# Designing a minibinder against a nanoarchaeal DUF655 protein

The target is the DUF655 domain-containing protein from Nanoarchaeota, possibly one domain of it.

Target sequence: MFKKRLENSKIEEYAVILDFLPLGDPSKNLREPTAYAIGEYYFTLLLLTLKQGTKVEYLEEVYIGSSKREKVKSIIKRLKYEELTLLAKENLENAIMKILEKYESKFVEFFNKAGPINVRLHSLELIPGIGKAVLDRILEEREREPFKSYNDIENRVKGLKNIKKILAQRIIKEISGEEKIKLFTA

Starting minibinder: DDDDLFYGNPDDEEFEKVAAALEKFLKTPTENLDEETKDFIEFAKELVENGETDKAVYYFFLFLKYLAQ

Backbone model:
Amino acid sequence: MFKKRLENSKIEEYAVILDFLPLGDPSKNLREPTAYAIGEYYFTLLLLTLKQGTKVEYLEEVYIGSSKREKVKSIIKRLKYEELTLLAKENLENAIMKILEKYESKFVEFFNKAGPINVRLHSLELIPGIGKAVLDRILEEREREPFKSYNDIENRVKGLKNIKKILAQRIIKEISGEEKIKLFTA
Amino acid sequence: DDDDLFYGNPDDEEFEKVAAALEKFLKTPTENLDEETKDFIEFAKELVENGETDKAVYYFFLFLKYLAQ
């Protein structure tokens, strides 16, 4: 049913620009200003057209929600990783790092609340650099006091550094199809 | 794959056409419509009454794509 499907859908409201093609994109049969972008909520890869005369910068945040849009003309479709330009792929990590910085509380809450996937595997272990020893330290520290920030996690959990970087690595693996379990992506 | 249904949005011209179509659609007598269409009409009317008309237009565009599958 439509309404239930809409309520369960993982729709993006904001996106970060990965690549901008002001004269269009022949590979997608587009002859108007075109952008490749990544959604801020679910890391959805999106192909956008922009209003005529509009310029966007790499890493610029654009509104793509259901209200009036200033720059985005339309969302053409969701993209698979392989459909990105080379430049968009190269820019992907930095865009994700920007999103991770903006939404720190969401990802800190993941560390505070994440649980087992099954009897032998914890969801935190799916993040690069988090093995059983690091996991045990995370669980001990969060039980004592919930984490407040990325810095708080890094300061309290020995052996865990560069949290935004390792989260970005995991998210890219999910986007590229290298990982089947989706922790952060739709 | 089901998520792909909800990513094509109207441009400004298409938005205006869909908005005009929604206005007419919401005035359609409901007694001969299927339940899913009646539910959408009620949902869209609530959005409009709450001042969320742009959202109602956007969801109508998506509803039309849903029906066209």
């Amino acid at each position: 049913m439509f309404k239930k499907r809409l309520e369960n859908s993982k729709i993006e409201e904001y996106a970060v620009i990965l690549d901008f093609l002001p004269l269009g994109d022949p590979s997608k049969n587009l002859r108007e200003p075109t952008a490749y972008a990544i959604g801020e909520y679910y890391f959805t890869l999106l192909l956008l057209t922009l209003k005529q005369g509009t310029k966007v910068e790499y890493l610029e945040e654009v509104y793509i929600g259901s209200s009036k849009r200033e720059k985005v003309k339309s969302i053409i479709k969701r993209l698979k990783y392989e459909e990105l330009t080379l430049l968009a792929k190269e820019n992907l990590e930095n865009a994700i790092m920007k999103i991770l910085e903006k939404y720190e509380s969401k990802f800190v809450e993941f560390f505070n609340k994440a649980g087992p996937i099954n009897v032998r595997l914890h969801s935190l272990e799916l993040i690069p650099g988090i093995g059983k020893a690091v996991l045990d330290r995370i669980l001990e520290e969060r039980e004592r006091e919930p984490f407040k920030s990325y810095n708080d996690i890094e300061n309290r959990v020995k052996g865990l550094k560069n949290i935004k970087k390792i989260l970005a690595q995991r998210i890219i693996k999910e986007i590229s199809g290298e990982e089947k379990i989706k922790l952060f992506t739709a | 794959d089901d998520d792909d249904l909800f990513y094509g949005n109207p441009d400004d011209e298409e938005f205006e056409k869909v908005a005009a179509a929604l206005e007419k659609f919401l005035k359609t007598p409901t007694e001969n419509l299927d339940e899913e269409t009646k539910d959408f009409i009620e949902f869209a009317k609530e959005l409009v009454e709450n001042g969320e008309t742009d959202k109602a237009v956007y969801y109508f565009f998506l509803f039309l794509k849903y029906l066209a599958q």

Every structure and every ranking below was computed, not measured in a laboratory.

## 1. Y7F + Y66Q

The first candidate changes Tyr7, in the binder's N-terminal loop, to Phe and Tyr66, in its third helix, to Gln. It ranks worse than the starting design, which stays the best design so far. Neither the start nor this candidate has a modelled pose that can be trusted, so no contact explains the drop. In chemical terms, Y7F removes a hydroxyl, while Y66Q swaps an aromatic ring for a smaller polar chain. The two effects cannot be separated.

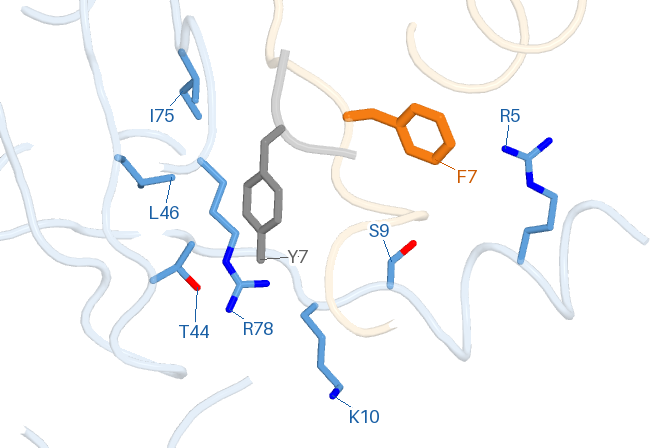
Close-up of Y7F, with the old side chain in gray, the new one in orange, and target residues including Lys10, Thr44, Leu46 and Arg78 in blue. Each close-up shows one of several predicted models, with close polar atoms joined by dashes; the description keeps to bonds found in a majority of the models.

## 2. D3A + N9V

Both mutations fall in the N-terminal loop: Asp3 loses its charge to Ala, and Asn9 gives up a polar side chain for the greasy Val. The candidate ranks about the same as the starting design, and neither mutation is kept. Again there is no reliable pose before or after, so the result says little about what either position does at the interface.

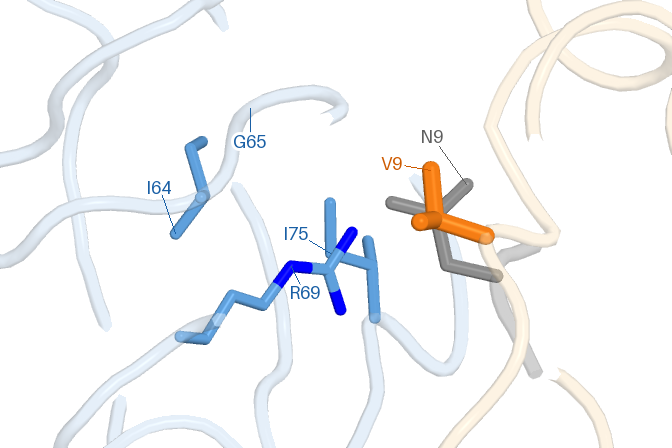
Close-up of N9V, with the target's Ile64, Gly65, Arg69 and Ile75.

## 3. L5F + G8Q

Here Leu5 becomes the larger, aromatic Phe, and Gly8, which has no side chain, becomes the long, polar Gln. This candidate ranks far better and becomes the best design so far, carrying both mutations forward. The binder's Gln8 now lightly contacts the target's strand residues Ile75 and Ile76, while Phe5 makes no lasting contact. Such thin contacts don't account for so large a gain, and the pair was not split, so the credit stays shared.

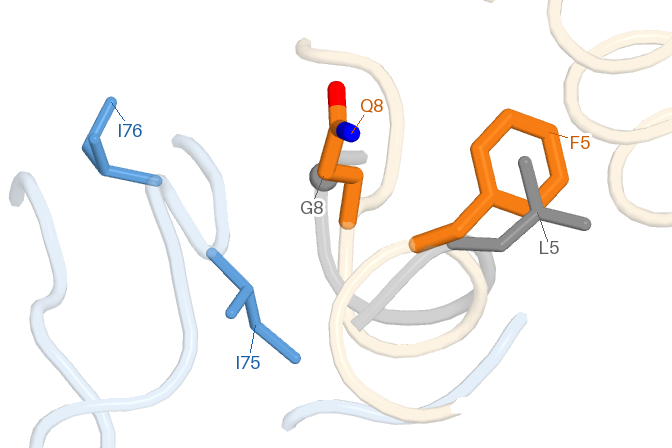
Close-up of L5F and G8Q, with the target's Ile75 and Ile76.

## 4. Q8L

Gln8 is replaced by Leu, similar in length but without the polar amide. The candidate ranks worse, so Gln8 stays. Leu8 still grazes the target's Ile75 and Ile76, just as Gln8 did. The visible loss is nearby: the binder's Asp12 no longer forms a salt bridge with the target's Lys68. That lost charge pairing may be part of the cost, though the model doesn't show how position 8 causes it.

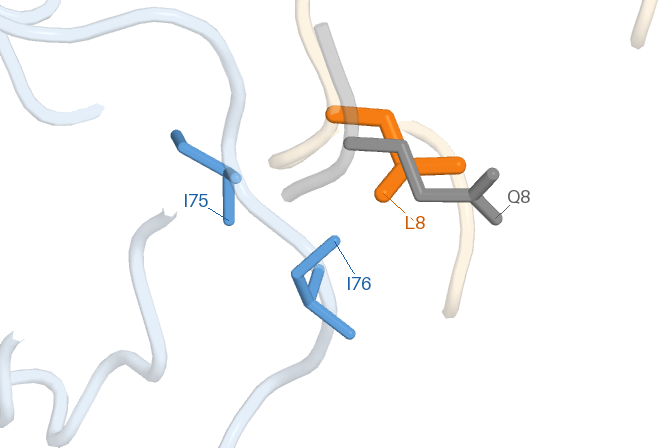
Close-up of Q8L, with the target's Ile75 and Ile76.

## 5. N9S

Asn9 is shortened to Ser, another polar residue. This lone mutation ranks better, and S9 joins the best design so far. Asn9's side chain hydrogen-bonded to the target's backbone at Ile64 and Ile75. Ser9 keeps the side-chain bond to Ile75's backbone, adds a backbone-to-backbone bond with the same residue, and hydrogen-bonds to the target's Arg69. It gives up the Ile64 bond, and Pro10's backbone loses its own bond to Arg69. A small polar side chain probably lets the loop sit close to the strand while still bonding to it.

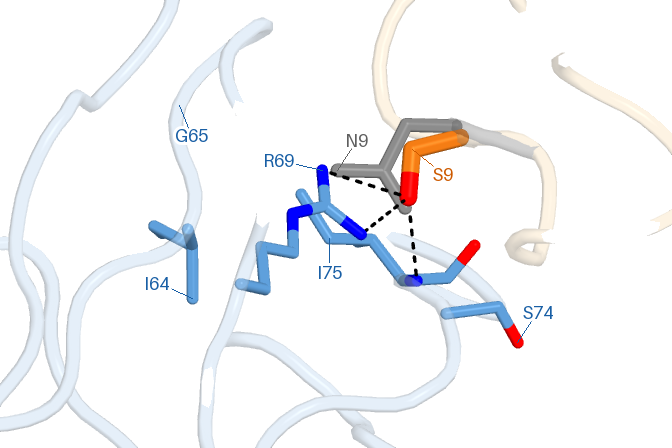
Close-up of N9S, with the target's Ile64, Gly65, Arg69, Ser74 and Ile75.

## 6. E36I + Y66I

Glu36, in the second helix, and Tyr66, in the third, both become Ile. The candidate ranks worse, and both original residues stay. Glu36's side chain had hydrogen-bonded to the backbone of the target's Phe2; Ile36 has no lasting contact. Ile66 still touches Phe2, as Tyr66 did. Phe43 and Tyr59 of the binder also reach Phe2 now, while Leu62 lets go of it. Ile cannot replace the hydrogen bond made by Glu's side chain, a likely part of the loss, but Y66I may contribute too.

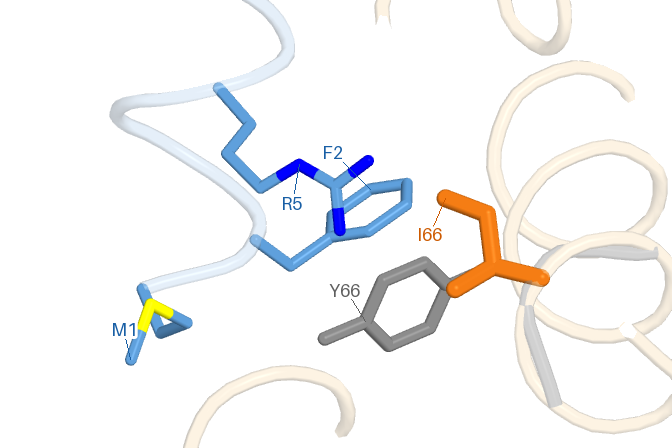
Close-up of Y66I, with the target's Met1, Phe2 and Arg5.

## 7. P10Q + D54K

Pro10, in the loop, becomes the more flexible Gln, and Asp54, in the third helix, switches from negative to positive as Lys. The candidate ranks far worse and is dropped; its pose is no longer dependable. Before, Pro10 lightly contacted the target's Arg69, Lys73 and Ser74, and Asp54 lay against Ser66 and Ser67. Those serines sit beside Lys68 and Arg69, so a positive charge at 54 is plausibly unwelcome. How much P10Q contributes is unknown.

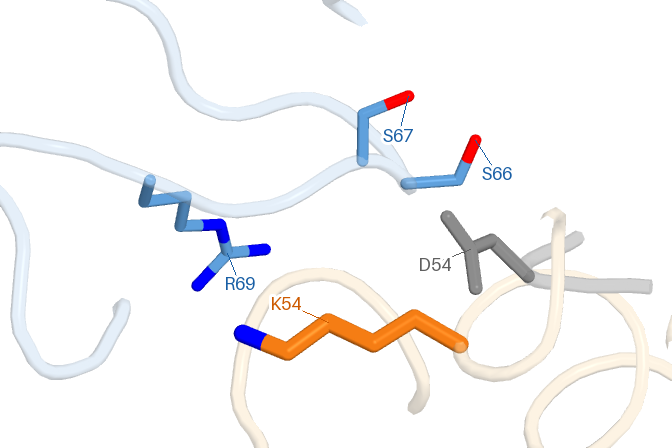
Close-up of D54K, with the target's Ser66, Ser67 and Arg69.

## 8. Y7D + D11Q + E36Y

Tyr7 becomes the charged Asp, Asp11 the neutral Gln, and Glu36 the aromatic Tyr. This candidate ranks far worse, again without a pose to rely on, and none of the three is kept. Much was at stake: Tyr7 lay against the target's Lys10, Thr44, Leu46 and Arg78 and hydrogen-bonded to Lys10's backbone, Asp11 rested against Lys73, and Glu36 bonded to Phe2's backbone. Asp is probably too small to cover what Tyr7 covered, but the three losses cannot be ranked against one another.

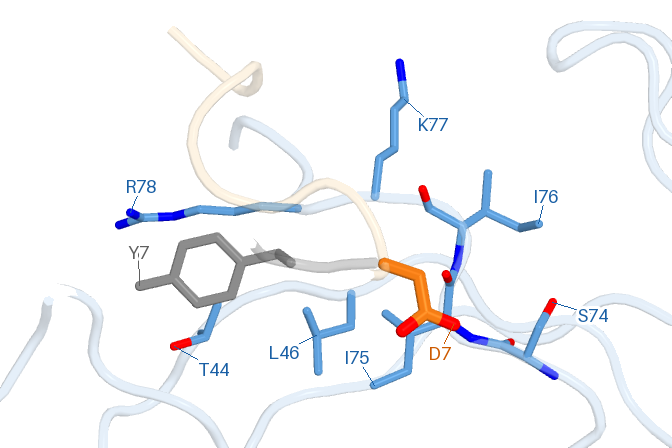
Close-up of Y7D, the variant laid onto the earlier design's pose, with target residues including Thr44, Leu46 and Arg78.

## 9. F15L

Phe15, in the first helix, is trimmed to Leu. The candidate ranks worse, and Phe15 stays. Yet Phe15 had only a slight contact with the target's Ser66; Leu15 has none that lasts, and Tyr66 of the binder gains a contact with the target's Arg5. These small shifts don't explain the drop.

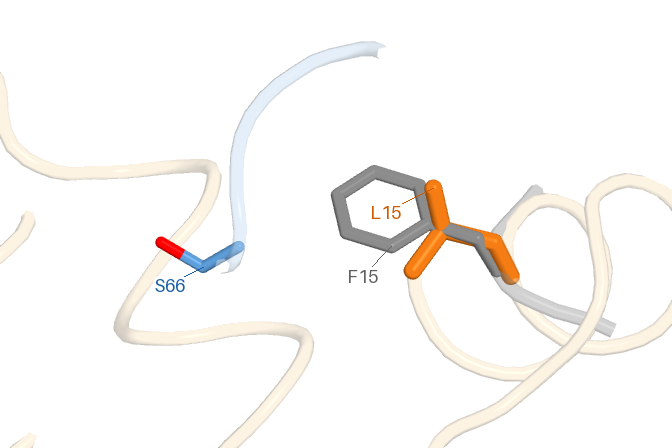
Close-up of F15L, with the target's Ser66.

## 10. D12K + L62M + F63Y

Asp12, at the start of the first helix, becomes Lys, while in the third helix Leu62 becomes Met and Phe63 becomes Tyr. The candidate ranks far worse, and all three are dropped. Met62 keeps the target's Phe2 and adds Ile11, and Tyr63 also keeps Phe2. What disappears is Asp12's salt bridge with the target's Lys51. Placing Lys there sets like charge against like, the likeliest source of trouble, although the mutations were made together.

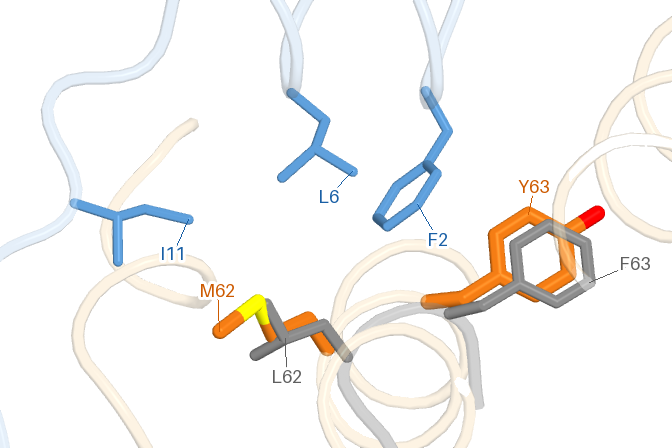
Close-up of L62M and F63Y, with the target's Phe2, Leu6 and Ile11.

## 11. F63Y

One of those mutations is now tried alone: Phe63 to Tyr. It ranks about the same as the best design so far, which is left unchanged. Both residues rest against the target's Phe2, and Tyr keeps the aromatic ring, which probably matters more here than the added hydroxyl. On its own, then, F63Y does not account for the previous candidate's fall.

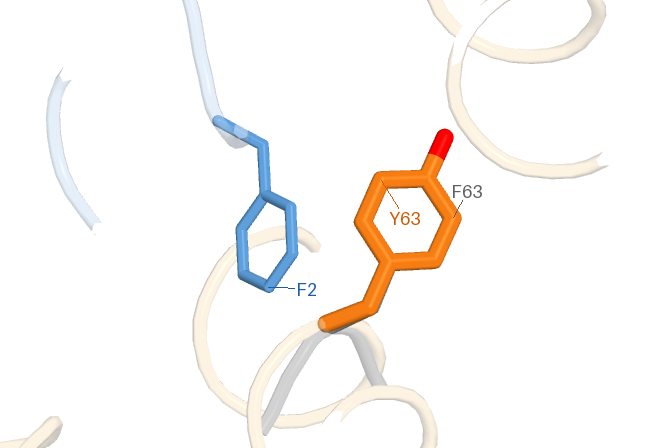
Close-up of F63Y, with the target's Phe2.

## 12. S9N + F15R + N32G

Ser9 returns to Asn, Phe15 becomes the charged Arg, and Asn32, in a loop away from the target, becomes Gly. The candidate ranks about the same, and none is adopted. Asn9 regains its side-chain bonds to the backbone of Ile64 and Ile75 but loses Ser9's bond to Arg69, which Pro10's backbone takes up instead. Arg15 touches Ser66 as slightly as Phe15 did. One set of polar contacts seems to stand in for another, though the other two mutations could be masking a cost.

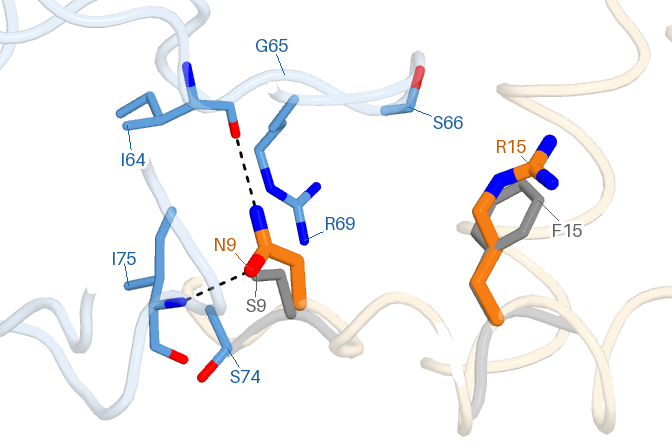
Close-up of S9N and F15R, with target residues including Ile64, Ser66, Arg69 and Ile75.

## 13. S9T + D12P

Ser9 gains a methyl group as Thr, and Asp12 becomes the uncharged, rigid Pro. The candidate ranks far worse, so both original residues stay. Thr9 keeps all of Ser9's hydrogen bonds and also touches Arg69. Pro12 rests against the target's Lys73, but the salt bridge with Lys51 is gone. Since position 9 keeps its contacts, the lost charge pairing is the more likely culprit, without being proven.

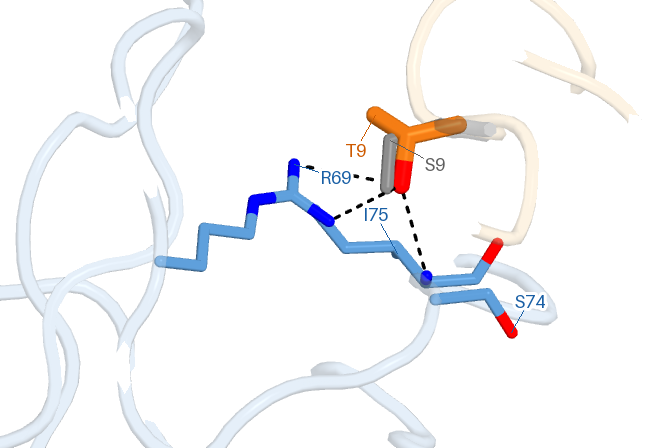
Close-up of S9T, with the target's Arg69, Ser74 and Ile75.

## 14. D54E

Asp54 is lengthened to Glu, keeping its negative charge. The candidate ranks about the same, and Asp54 stays. Asp54 rested against the target's Ser66 and Ser67; Glu54 leaves Ser66 but adds a hydrogen bond to Ser67. Either acid appears to suit this polar patch.

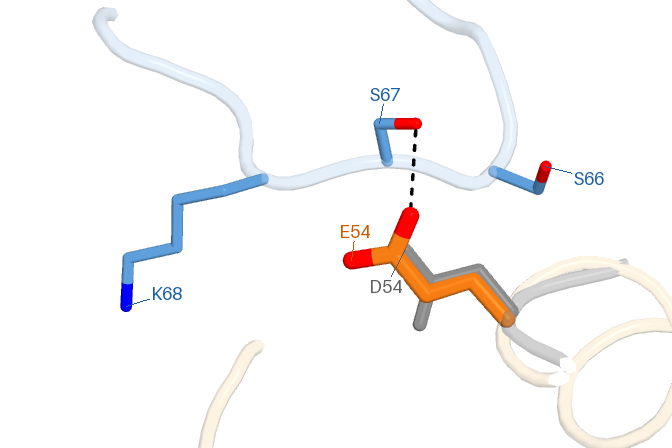
Close-up of D54E, with the target's Ser66, Ser67 and Lys68.

## 15. S9Y + D11H

Ser9 becomes the bulky Tyr, and Asp11 becomes His. The candidate ranks far worse, and neither is kept. Tyr9 bonds to the target's backbone at Ser67 and Arg69 but loses every contact with Ile75, and His11 loses Asp11's contact with Lys73. New salt bridges from the binder's Asp2 to Arg5 and Asp3 to Arg78 don't rescue it. Tyr is probably too large for the place Ser9 occupies beside the strand.

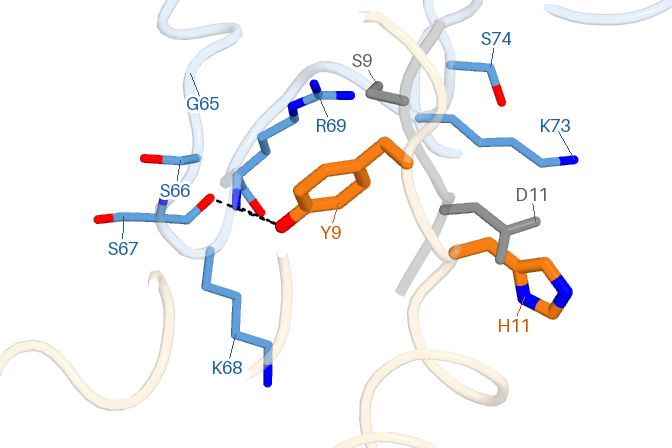
Close-up of S9Y and D11H, with target residues including Ser67, Arg69, Lys73 and Ser74.

## 16. F6L + F15N + L62F

Phe6, in the loop, becomes the smaller Leu; Phe15 becomes the polar Asn; and Leu62 becomes the larger, aromatic Phe. The candidate ranks better, and all three mutations enter the best design so far. Leu6 keeps only Ser9 of the four target residues Phe6 had touched, and Asn15 has no lasting contact. Phe62, however, now meets Leu6 and Ile11 of the target as well as Phe2, and the binder's Phe5 reaches Phe2 too. The larger ring at 62 plausibly helps by covering more greasy surface, but the gain belongs to the trio.

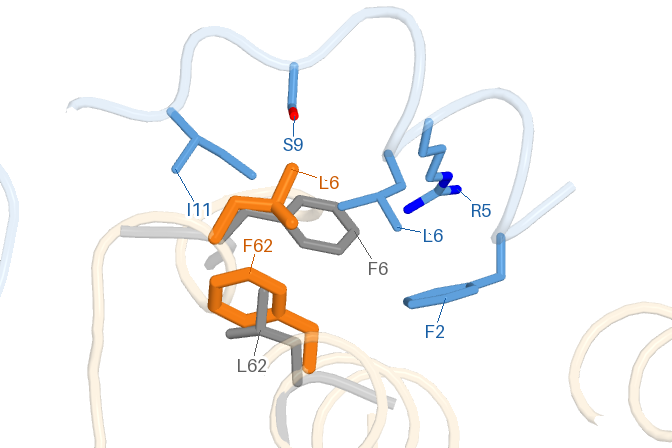
Close-up of F6L and L62F, with the target's Phe2, Arg5, Leu6, Ser9 and Ile11.

## The overall best design

The last candidate is the overall best. It carries L5F, F6L, G8Q, N9S, F15N and L62F, ranks far better than the start, and has a confidently predicted interface.

Final minibinder: DDDDFLYQSPDDEENEKVAAALEKFLKTPTENLDEETKDFIEFAKELVENGETDKAVYYFFFFLKYLAQ

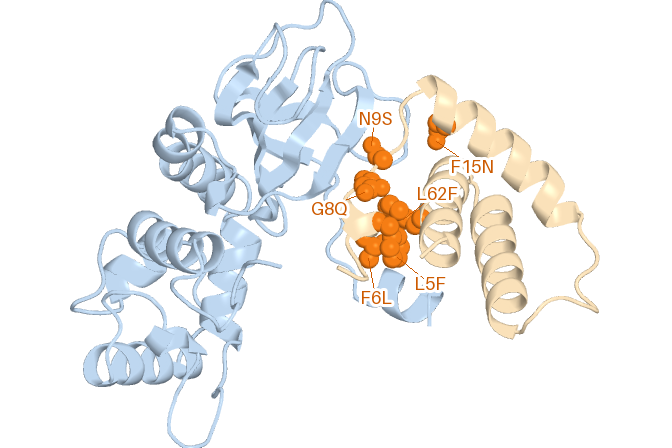
The whole final complex, target in pale blue and binder in pale orange, with the side chains that differ from the start as orange spheres.

## What this target wants from a binder

The predictions favor a greasy, largely aromatic surface around the target's Phe2, Leu6 and Ile11. In the final model, the binder's Phe5, Phe40, Phe43, Tyr59, Phe62, Phe63 and Tyr66 share that work. Position 63 accepts Phe or Tyr; at 66, Gln and Ile each appear only in weaker pairs, so Tyr is the safer choice.

Against the target's strand, position 9 favors a small polar residue: Ser ranks above Asn when tested alone, though Asn held level in a group, and Tyr came with a large loss. Gln is favored over Leu at 8. Tyr7 is best kept for its broad contacts, including Thr44 and Arg78.

The target's lysines favor acids opposite them. Asp12 pairs with Lys51 and Lys68, and both candidates that replaced it fell far, though never by that mutation alone. Asp11, beside Lys73, carries the same caution. Position 54 accepts Asp or Glu, while Lys there belonged to a failed pair. Glu36 is worth keeping for its bond to the backbone near Phe2.

Position 15 remains unsettled: Leu alone ranks worse, yet Arg and Asn were tolerated within groups. Above all, the predictions advise against placing positive charge near the target's basic patches, bulk at position 9, or greasy side chains where a polar one is bonding.